# Shaping a minibinder against UPF0102 protein CZ674_05215

The target is CZ674_05215, a UPF0102 family protein from Actinomycetota, and the sequence used here may be a single domain of it. The binding site combines a helix near the target's N-terminus with a hairpin near its C-terminus, including the turn and an exposed strand edge. The binder is an 88-residue miniprotein that meets this site with two helices, a strand and their connecting loops.

Target sequence: MKDRAQTGRIGEDLAAEHLERQGYQIIDRNWRCSLGELDIVAFAGGLTVAVEVKTRRSARFGPPLEAITEEKLARLRLLAVEWMRAHDRRGRIRLDAIGIELKPEGRARIQHVEAMS

Starting binder: MERELEEARRDFESELDDLLLYLRILLNKTNPEYVVAEESGPGKTVVFAEPITPEEFERAFRELMRRIEELVEEYERRVREIRRRARR

Predicted complex (target, then binder):
Amino acid sequence: MKDRAQTGRIGEDLAAEHLERQGYQIIDRNWRCSLGELDIVAFAGGLTVAVEVKTRRSARFGPPLEAITEEKLARLRLLAVEWMRAHDRRGRIRLDAIGIELKPEGRARIQHVEAMS
Amino acid sequence: MERELEEARRDFESELDDLLLYLRILLNKTNPEYVVAEESGPGKTVVFAEPITPEEFERAFRELMRRIEELVEEYERRVREIRRRARR
Repeated sequence: MKDRAQTGRIGEDLAAEHLERQGYQIIDRNWRCSLGELDIVAFAGGLTVAVEVKTRRSARFGPPLEAITEEKLARLRLLAVEWMRAHDRRGRIRLDAIGIELKPEGRARIQHVEAMS
Repeated sequence: MERELEEARRDFESELDDLLLYLRILLNKTNPEYVVAEESGPGKTVVFAEPITPEEFERAFRELMRRIEELVEEYERRVREIRRRARR
């Protein structure tokens, strides 16, 4: 079960770097609770933003961010609410997705979608 | 045993290849002329190869070396376990 451990780590680092360059403040990473885990939690423009990161090697068919199922999206919302509760925060929660393709020539294509759905 | 050892080596090599690709990405990011940006419409941003400062590169490289050491240690443990289970 370790076949994508390094790819995932690389993708999260690139996503965090991207978010910081876009002016986001990274608040938390790889936060876990009994309901699951959140990849990145950031603050941007008065909003708490939970960011799901998907990473894959080399370009293939289709876009890097495939549709997140309604079930997965609902779970991410519950996790984001739990994060807010655990940190005594209130306010709006936004869900973002970052898709990362690691190209064989040593390039990374980063696709950031704000406010999924 | 021999199949298990072969599988362990392949897994190690595959993960190491990922880390080497990351090194190439980091090296390319030190070249500001290698940066390409692409925009995709409202609420969606697409970028390639964002630049990196020398300080950022040093930190990323150090972490990369740590991950390689970690990977080697895991591989060695796995090989020892496979051989231990195969003793007769």

All the structures and outcomes described here are computed predictions, judged at the interface, and none has been measured. Each step applies several mutations to the parent, meaning the best design so far. Mutations are always in the binder.

## The first helix and its surroundings

Step 1 changes glutamate 15 to phenylalanine, aspartate 18 to phenylalanine, leucine 19 to methionine and glutamate 50 to arginine. Predicted binding is far weaker. In the parent, binder Asp18 hydrogen-bonds to target Thr7 and pairs with target Arg57, while binder Glu50 pairs with target Arg21. Both acids disappear, and position 50 takes on the same charge as its former partner. That may contribute, but the variant cannot be placed reliably enough to tell.

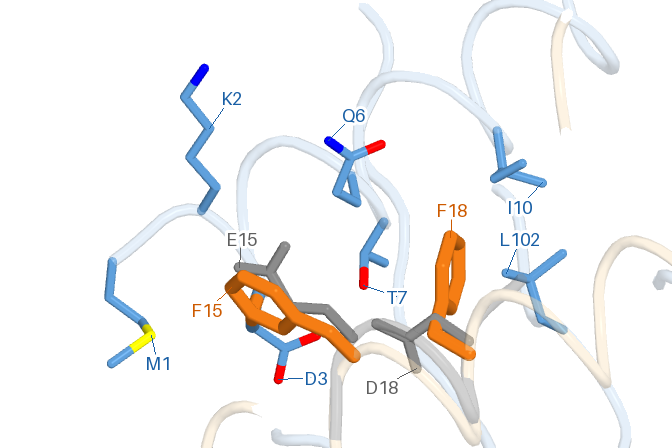
Aspartate 18 and glutamate 15 to phenylalanine, with old side chains in gray, new ones in orange and target residues, including Gln6, Thr7 and Ile10, in blue. Here and below, any dashes link polar atoms that lie close in one sampled model; the text goes by what most predictions agree on, which may be fewer bonds.

Step 2 combines leucine 19 to phenylalanine, arginine 24 to methionine, isoleucine 25 to leucine and glycine 43 to alanine. It comes out far behind in the prediction. The parent rests Leu19 against target Gln6 and bonds the backbone of Gly43 to that of target Glu114. Extra bulk at either spot could disturb the fit, though no dependable complex emerges to show it.

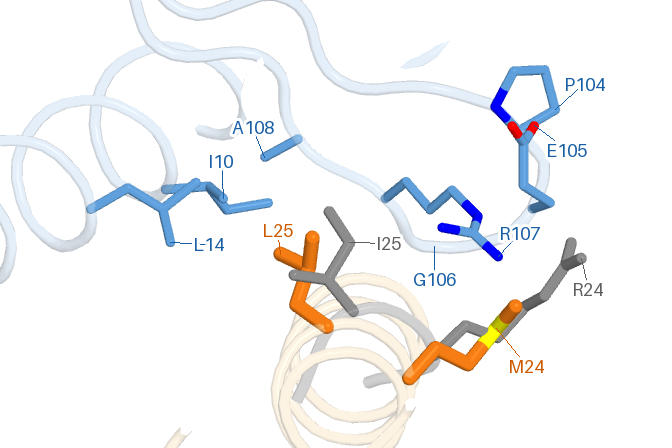
Isoleucine 25 to leucine and arginine 24 to methionine, with target Leu14 and Pro104 through Ala108.

Step 3 takes isoleucine 25 to valine and tyrosine 34 to phenylalanine. The result is inferior by the score. Binder Ile25 nestles against Leu102, Gly106, Arg107 and Ala108 of the target hairpin, whereas valine, a carbon shorter, keeps only Gly106. The backbone bond from binder Ala49 to target Ala108 also goes. Since the new Phe34 still leans on target Arg107, the thinner packing at 25 is the likelier cause.

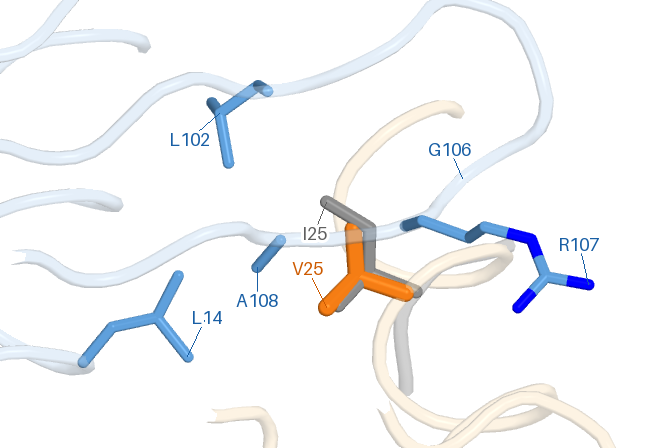
Isoleucine 25 to valine, with target Leu102, Gly106, Arg107 and Ala108.

Step 4, isoleucine 25 to lysine with valine 36 to methionine, is predicted to be severely damaging. The binder's position becomes uncertain. Its Val36 has no lasting target contact in the parent, so suspicion falls on the lysine, which brings a charge to a spot previously filled by hydrocarbon.

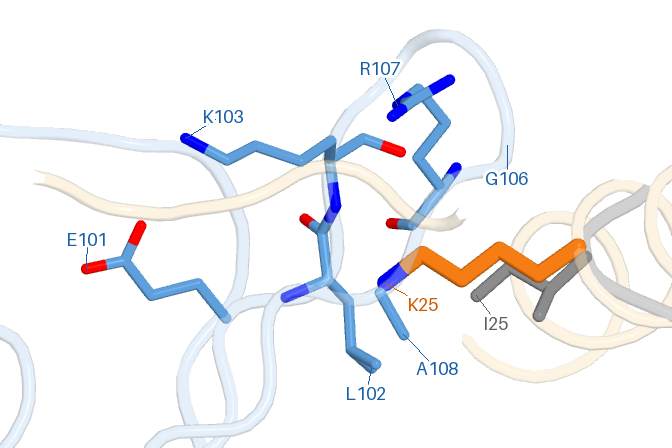
Isoleucine 25 to lysine, laid onto the parent's pose beside target Leu102, Lys103 and Arg107.

Step 5 changes glutamate 15 to tyrosine, aspartate 18 to lysine, isoleucine 52 to threonine and arginine 78 to serine. Predicted binding is much weaker, and the docking is unreliable. Binder positions 52 and 78 have little or no hold on the target. Lysine at 18, however, could turn the parent's attraction to target Arg57 into repulsion.

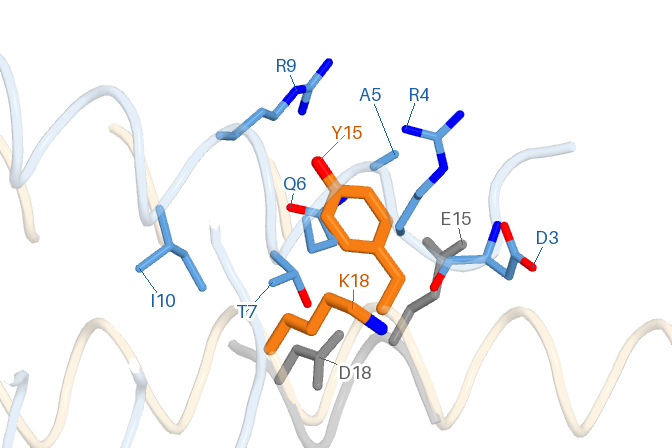
Aspartate 18 to lysine and glutamate 15 to tyrosine, overlaid on the parent's pose near target Gln6, Thr7 and Arg9.

Step 6 pairs isoleucine 25 to leucine with valine 36 to glutamine. It comes out behind in the prediction. The leucine still covers target Gly106 through Ala108 but trades target Leu102 for Leu14, and the glutamine only grazes target Arg107. Leucine and isoleucine are the same size, which suggests that where the side chain branches matters here.

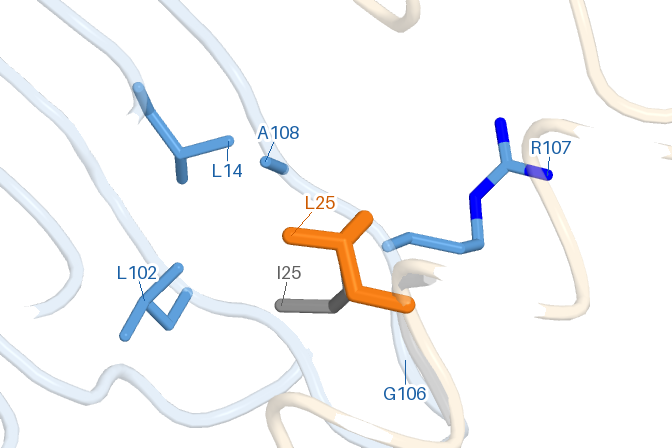
Isoleucine 25 to leucine, with target Leu14, Leu102 and Gly106 through Ala108.

Step 7 makes two mutations, isoleucine 25 to alanine and glutamate 70 to threonine. The variant is far inferior by the score and finds no clear seat on the target. Binder Glu70 only brushes target Arg9 in the parent, so the more plausible problem is that alanine's methyl group cannot fill the space against the hairpin.

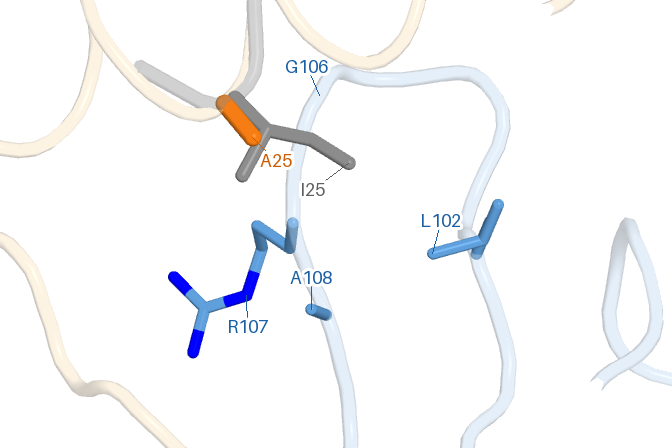
Isoleucine 25 to alanine, superimposed on the parent's pose with target Leu102 and Gly106 through Ala108.

## Along the target's helix and strand edge

Step 8 changes glutamate 15 to arginine, glutamate 38 to asparagine, glutamate 50 to glutamine and arginine 78 to lysine. Together they are predicted to be very damaging. Neutral glutamine cannot keep the salt bridge from binder position 50 to target Arg21, and arginine at 15 adds positive charge near the target's already basic N-terminal end. Either could matter, but the modelled complex is too uncertain to decide.

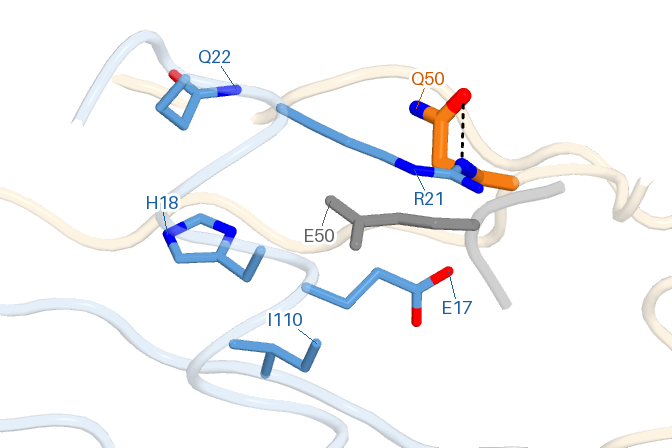
Glutamate 50 to glutamine, with target Glu17, His18, Arg21 and Gln22.

Step 9 takes glutamate 15 to aspartate and tyrosine 22 to valine. Predicted binding is far weaker, with no trustworthy placement. In the parent, Glu15 lies against target Gln6 and Tyr22 covers target Ile10 and Leu14. Both replacements are shorter, and valine probably leaves much of that nonpolar patch uncovered.

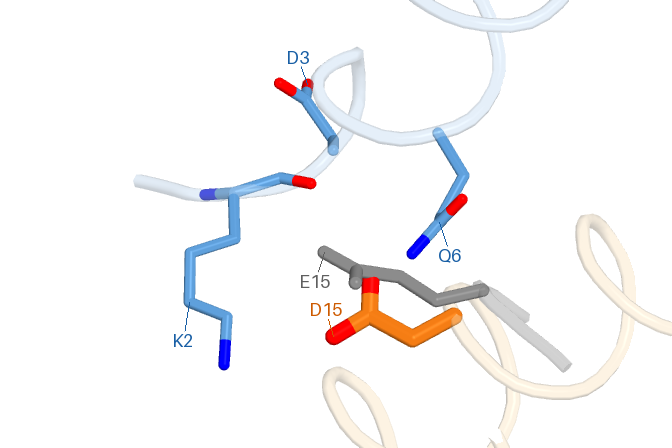
Glutamate 15 to aspartate, with target Lys2, Asp3 and Gln6.

Step 10, lysine 44 to leucine with valine 47 to threonine, falls far behind in the prediction. Both sit in the binder strand that pairs with the target's edge, where Lys44 touches target Gln111 and Val47 meets target Ile110 through backbone and side chain. Threonine has valine's shape but would put a hydroxyl against that greasy neighbour. This is only a possible explanation, as the variant's bound arrangement is unresolved.

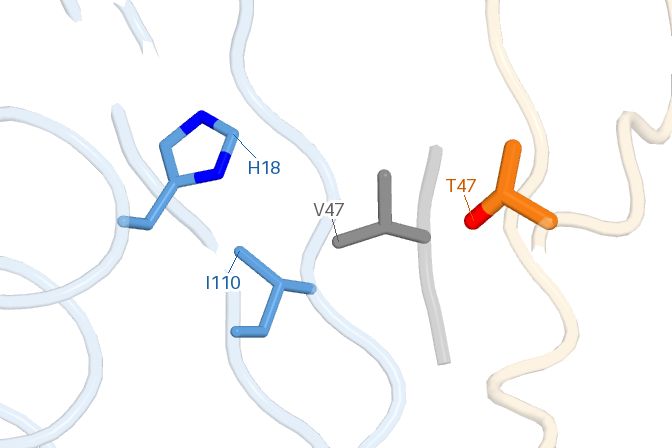
Valine 47 to threonine, laid onto the parent's pose beside target His18 and Ile110.

Step 11 changes leucine 21 to valine and lysine 44 to arginine. It is inferior by the score, and its contacts cannot be read with confidence. Binder Leu21 spans target Arg57, Leu102 and Pro104, a reach that valine may lack. Arginine preserves the charge at 44, though its effect cannot be separated.

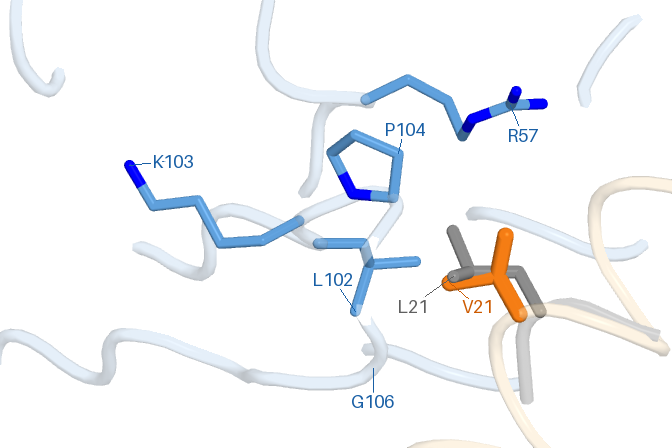
Leucine 21 to valine, with target Arg57, Leu102 and Pro104.

Step 12, still working from the starting design, takes glutamate 15 to asparagine and aspartate 18 to alanine. Predicted binding is stronger, and this variant becomes the parent. Binder Asn15 stays against target Gln6 and adds a hydrogen bond to its backbone, a job well suited to a short amide. Binder Ala18 gives up the hydrogen bond to target Thr7 and the salt bridge to target Arg57, and simply rests against that arginine.

Elsewhere, the backbones of binder Ser14 and Val35 gain bonds to target Arg57 and Arg107 respectively, and binder Glu56 no longer sits close to the like-charged target Glu17. Neither mutation can take the credit alone, but a design can evidently lose a salt bridge and still come out ahead.

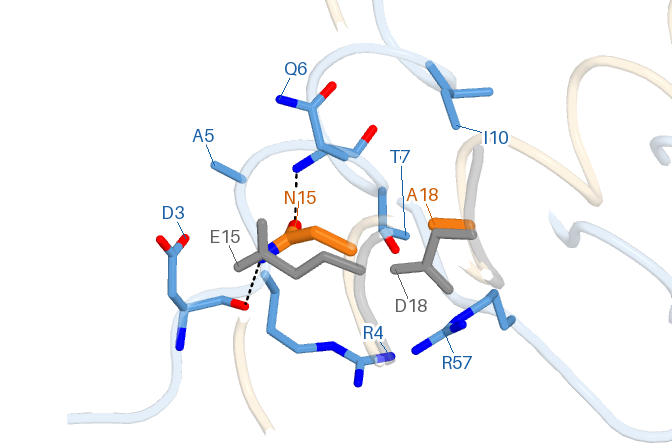
Aspartate 18 to alanine and glutamate 15 to asparagine, with target Gln6, Thr7 and Arg57.

## The hairpin and the helix face

Step 13 combines isoleucine 25 to aspartate with phenylalanine 48 to tryptophan. It comes out far behind the new parent, without a convincing predicted complex. Binder Phe48 lies on target Arg107 and Arg109, and tryptophan at least keeps an aromatic ring there. Aspartate is the harsher change, since tucking a carboxylate into isoleucine's place on the hairpin would probably strip it of water.

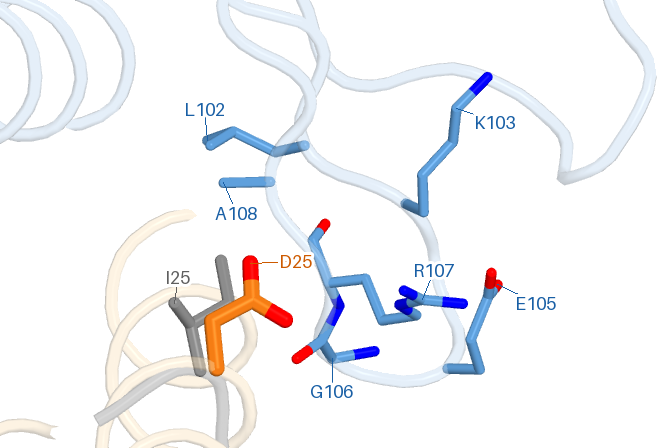
Isoleucine 25 to aspartate, overlaid on the parent's pose near target Leu102, Glu105 and Gly106.

Step 14 changes serine 14 to tryptophan and arginine 67 to methionine. The pair is predicted to be highly damaging, and the binder's placement is in doubt. The parent's Ser14 hydrogen-bonds to target Arg57, and its Arg67, on the second helix, forms a salt bridge with target Asp13. Losing these polar side chains may be the cost, as may crowding by the large ring.

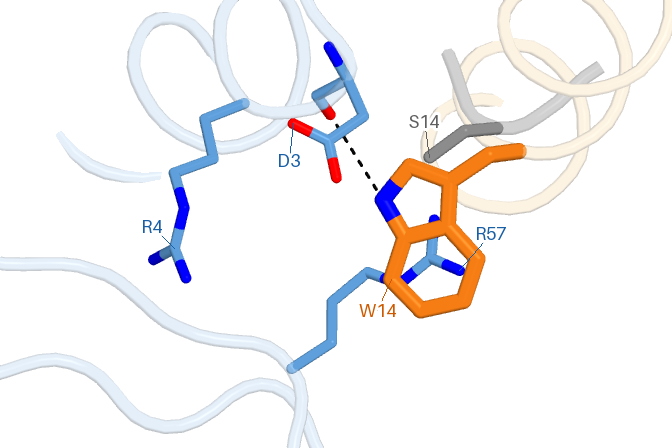
Serine 14 to tryptophan, with target Asp3, Arg4 and Arg57.

Step 15 takes leucine 19 to isoleucine and tyrosine 34 to valine. It is far inferior by the score. Locally little changes: binder residue 19 still touches target Gln6, and residue 34 still skims target Arg107. Farther off, binder Asn28 loses its bond to the backbone of target Glu105, and binder Val35 and Phe48 let go of target Arg107. The grip on the hairpin seems to loosen, though the contacts do not reveal which mutation is responsible.

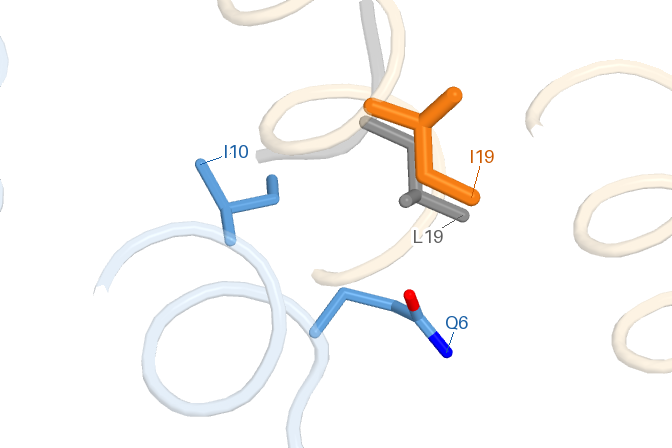
Leucine 19 to isoleucine, with target Gln6 and Ile10.

Step 16 changes both leucine 19 and arginine 67 to glutamate. Predicted binding is much weaker, and no reliable pose appears. An acid at binder position 67 could relieve repulsion from target Arg9, but would face its own charge in target Asp13. The other acid replaces a nonpolar side chain that lay against target Gln6.

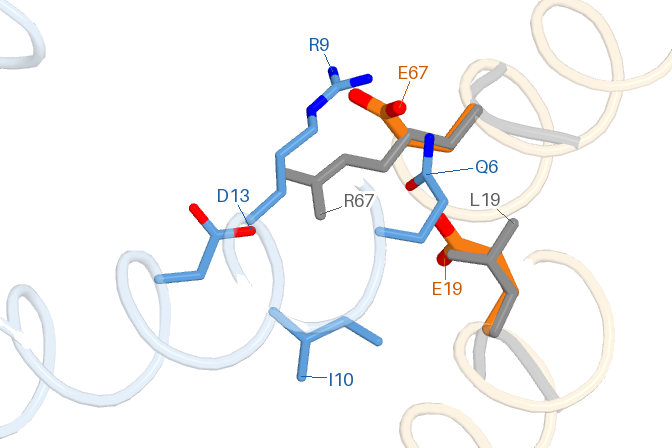
Arginine 67 and leucine 19 to glutamate, laid onto the parent's pose with target Gln6, Arg9, Ile10 and Asp13.

## The binder's strand, loop and second helix

Step 17 changes both glutamate 50 and arginine 67 to tyrosine. This is predicted to be advantageous, and both mutations are carried forward. Each old residue sits near a like charge, binder Glu50 by target Glu17 and binder Arg67 by target Arg9. Now Tyr50 lies across target Glu17, His18 and Arg21 and hydrogen-bonds to target His18 and Gln22. Binder Tyr67 keeps the packing on target Arg9 and replaces the salt bridge to target Asp13 with a hydrogen bond.

Tyrosine plausibly suits this helix of mixed charges because it can pack and bond without repelling either kind. The gain comes even though binder Val35 and Phe48 lose contact with target Arg107, and binder Val47 stops packing against target Ile110.

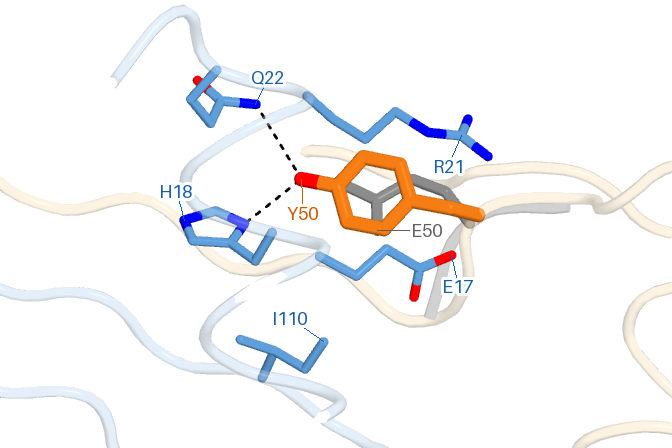
Glutamate 50 to tyrosine, with target Glu17, His18, Arg21 and Gln22.

Step 18 brings together serine 14 to glutamate, valine 35 to proline, phenylalanine 48 to tryptophan and glutamate 63 to arginine. It is superior by the score and becomes the parent. Where Phe48 had come to touch only target Arg109, the broader Trp48 also spreads over target Lys103, Arg107 and Ala108, offering a flat face to long basic side chains. Binder position 63, previously out of steady contact, now forms a salt bridge with target Asp13. That aspartate also gains a hydrogen bond from binder Tyr22 and packing from binder Tyr67.

Binder position 14 trades a contact with target Asp3 for glancing ones with target Arg4 and Arg57, and position 35 remains without a steady partner. The tryptophan and arginine therefore look like the main contributors, though neither is tested alone. The same tryptophan appears in step 13, which points further toward aspartate 25 as the trouble there.

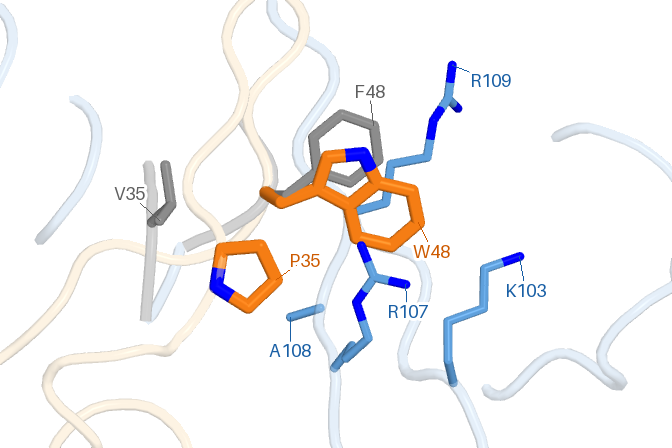
Phenylalanine 48 to tryptophan and valine 35 to proline, with target Lys103, Arg107, Ala108 and Arg109.

Step 19 changes asparagine 15 to tyrosine, arginine 24 to glutamate, glutamate 38 to phenylalanine and tyrosine 50 to tryptophan. It comes out far behind in the prediction. Binder Tyr15 still touches target Gln6 but lacks the bond to its backbone. Binder Trp50 holds target His18 and Arg21 while losing Glu17 and Gln22, and binder Phe38 finds no lasting partner. Binder Glu56 is also back near target Glu17, and binder Leu21 slips off target Pro104. These costs apparently outweigh a new bond from binder Glu24 to the backbone of target Gly106 and a salt bridge from binder Asp17 to target Arg57.

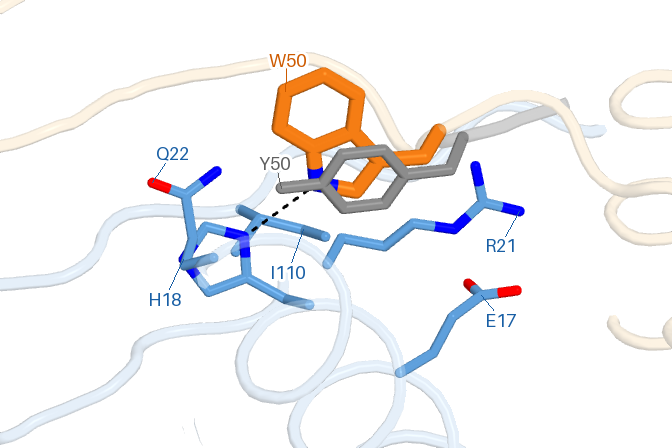
Tyrosine 50 to tryptophan, with target Glu17, His18, Arg21 and Gln22.

## The whole interface

The best design is the one from step 18, which also carries the mutations of steps 12 and 17. Its predicted binding is far stronger than that of the starting design, and its interface is modelled with confidence.

Final binder: MERELEEARRDFEENLDALLLYLRILLNKTNPEYPVAEESGPGKTVVWAYPITPEEFERAFRRLMRYIEELVEEYERRVREIRRRARR

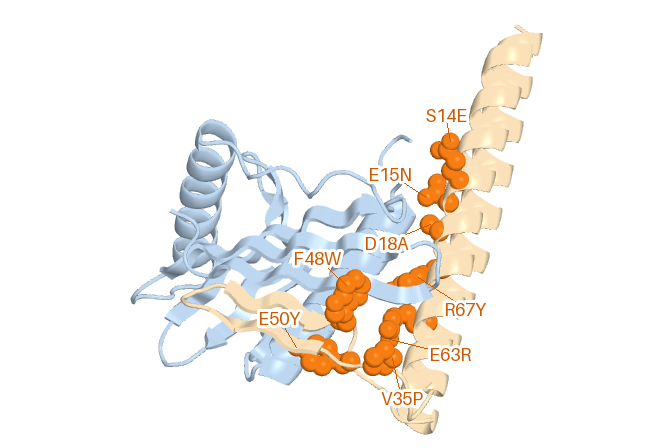
The final complex, with the target in pale blue, the binder in pale orange and side chains that differ from the start as orange spheres.

The predictions favor a binder that pairs a strand with the target's edge, using the backbones of its Gly43, Thr45, Val47 and Ala49 against target Glu114, His112, Ile110 and Ala108. Beside this they favor closely fitted packing from the binder's first helix: Leu19 and Tyr22 on the target helix, and Leu21 and Ile25 on the hairpin. Small amides at binder positions 15 and 28 bond to the target's backbone, and alanine serves at 18.

Around that core, the favored binder has tryptophan at 48 over the basic hairpin, tyrosines at 50 and 67 along the mixed charges of the target helix, and arginine at 63 facing target Asp13. Because mutations always come in groups, these preferences are inferences. On that footing, the predictions argue against shrinking, rebranching or charging binder Ile25, replacing Leu19, trimming Leu21 or Tyr22, putting a bulky residue at 15, or setting a charge opposite a like one on the target.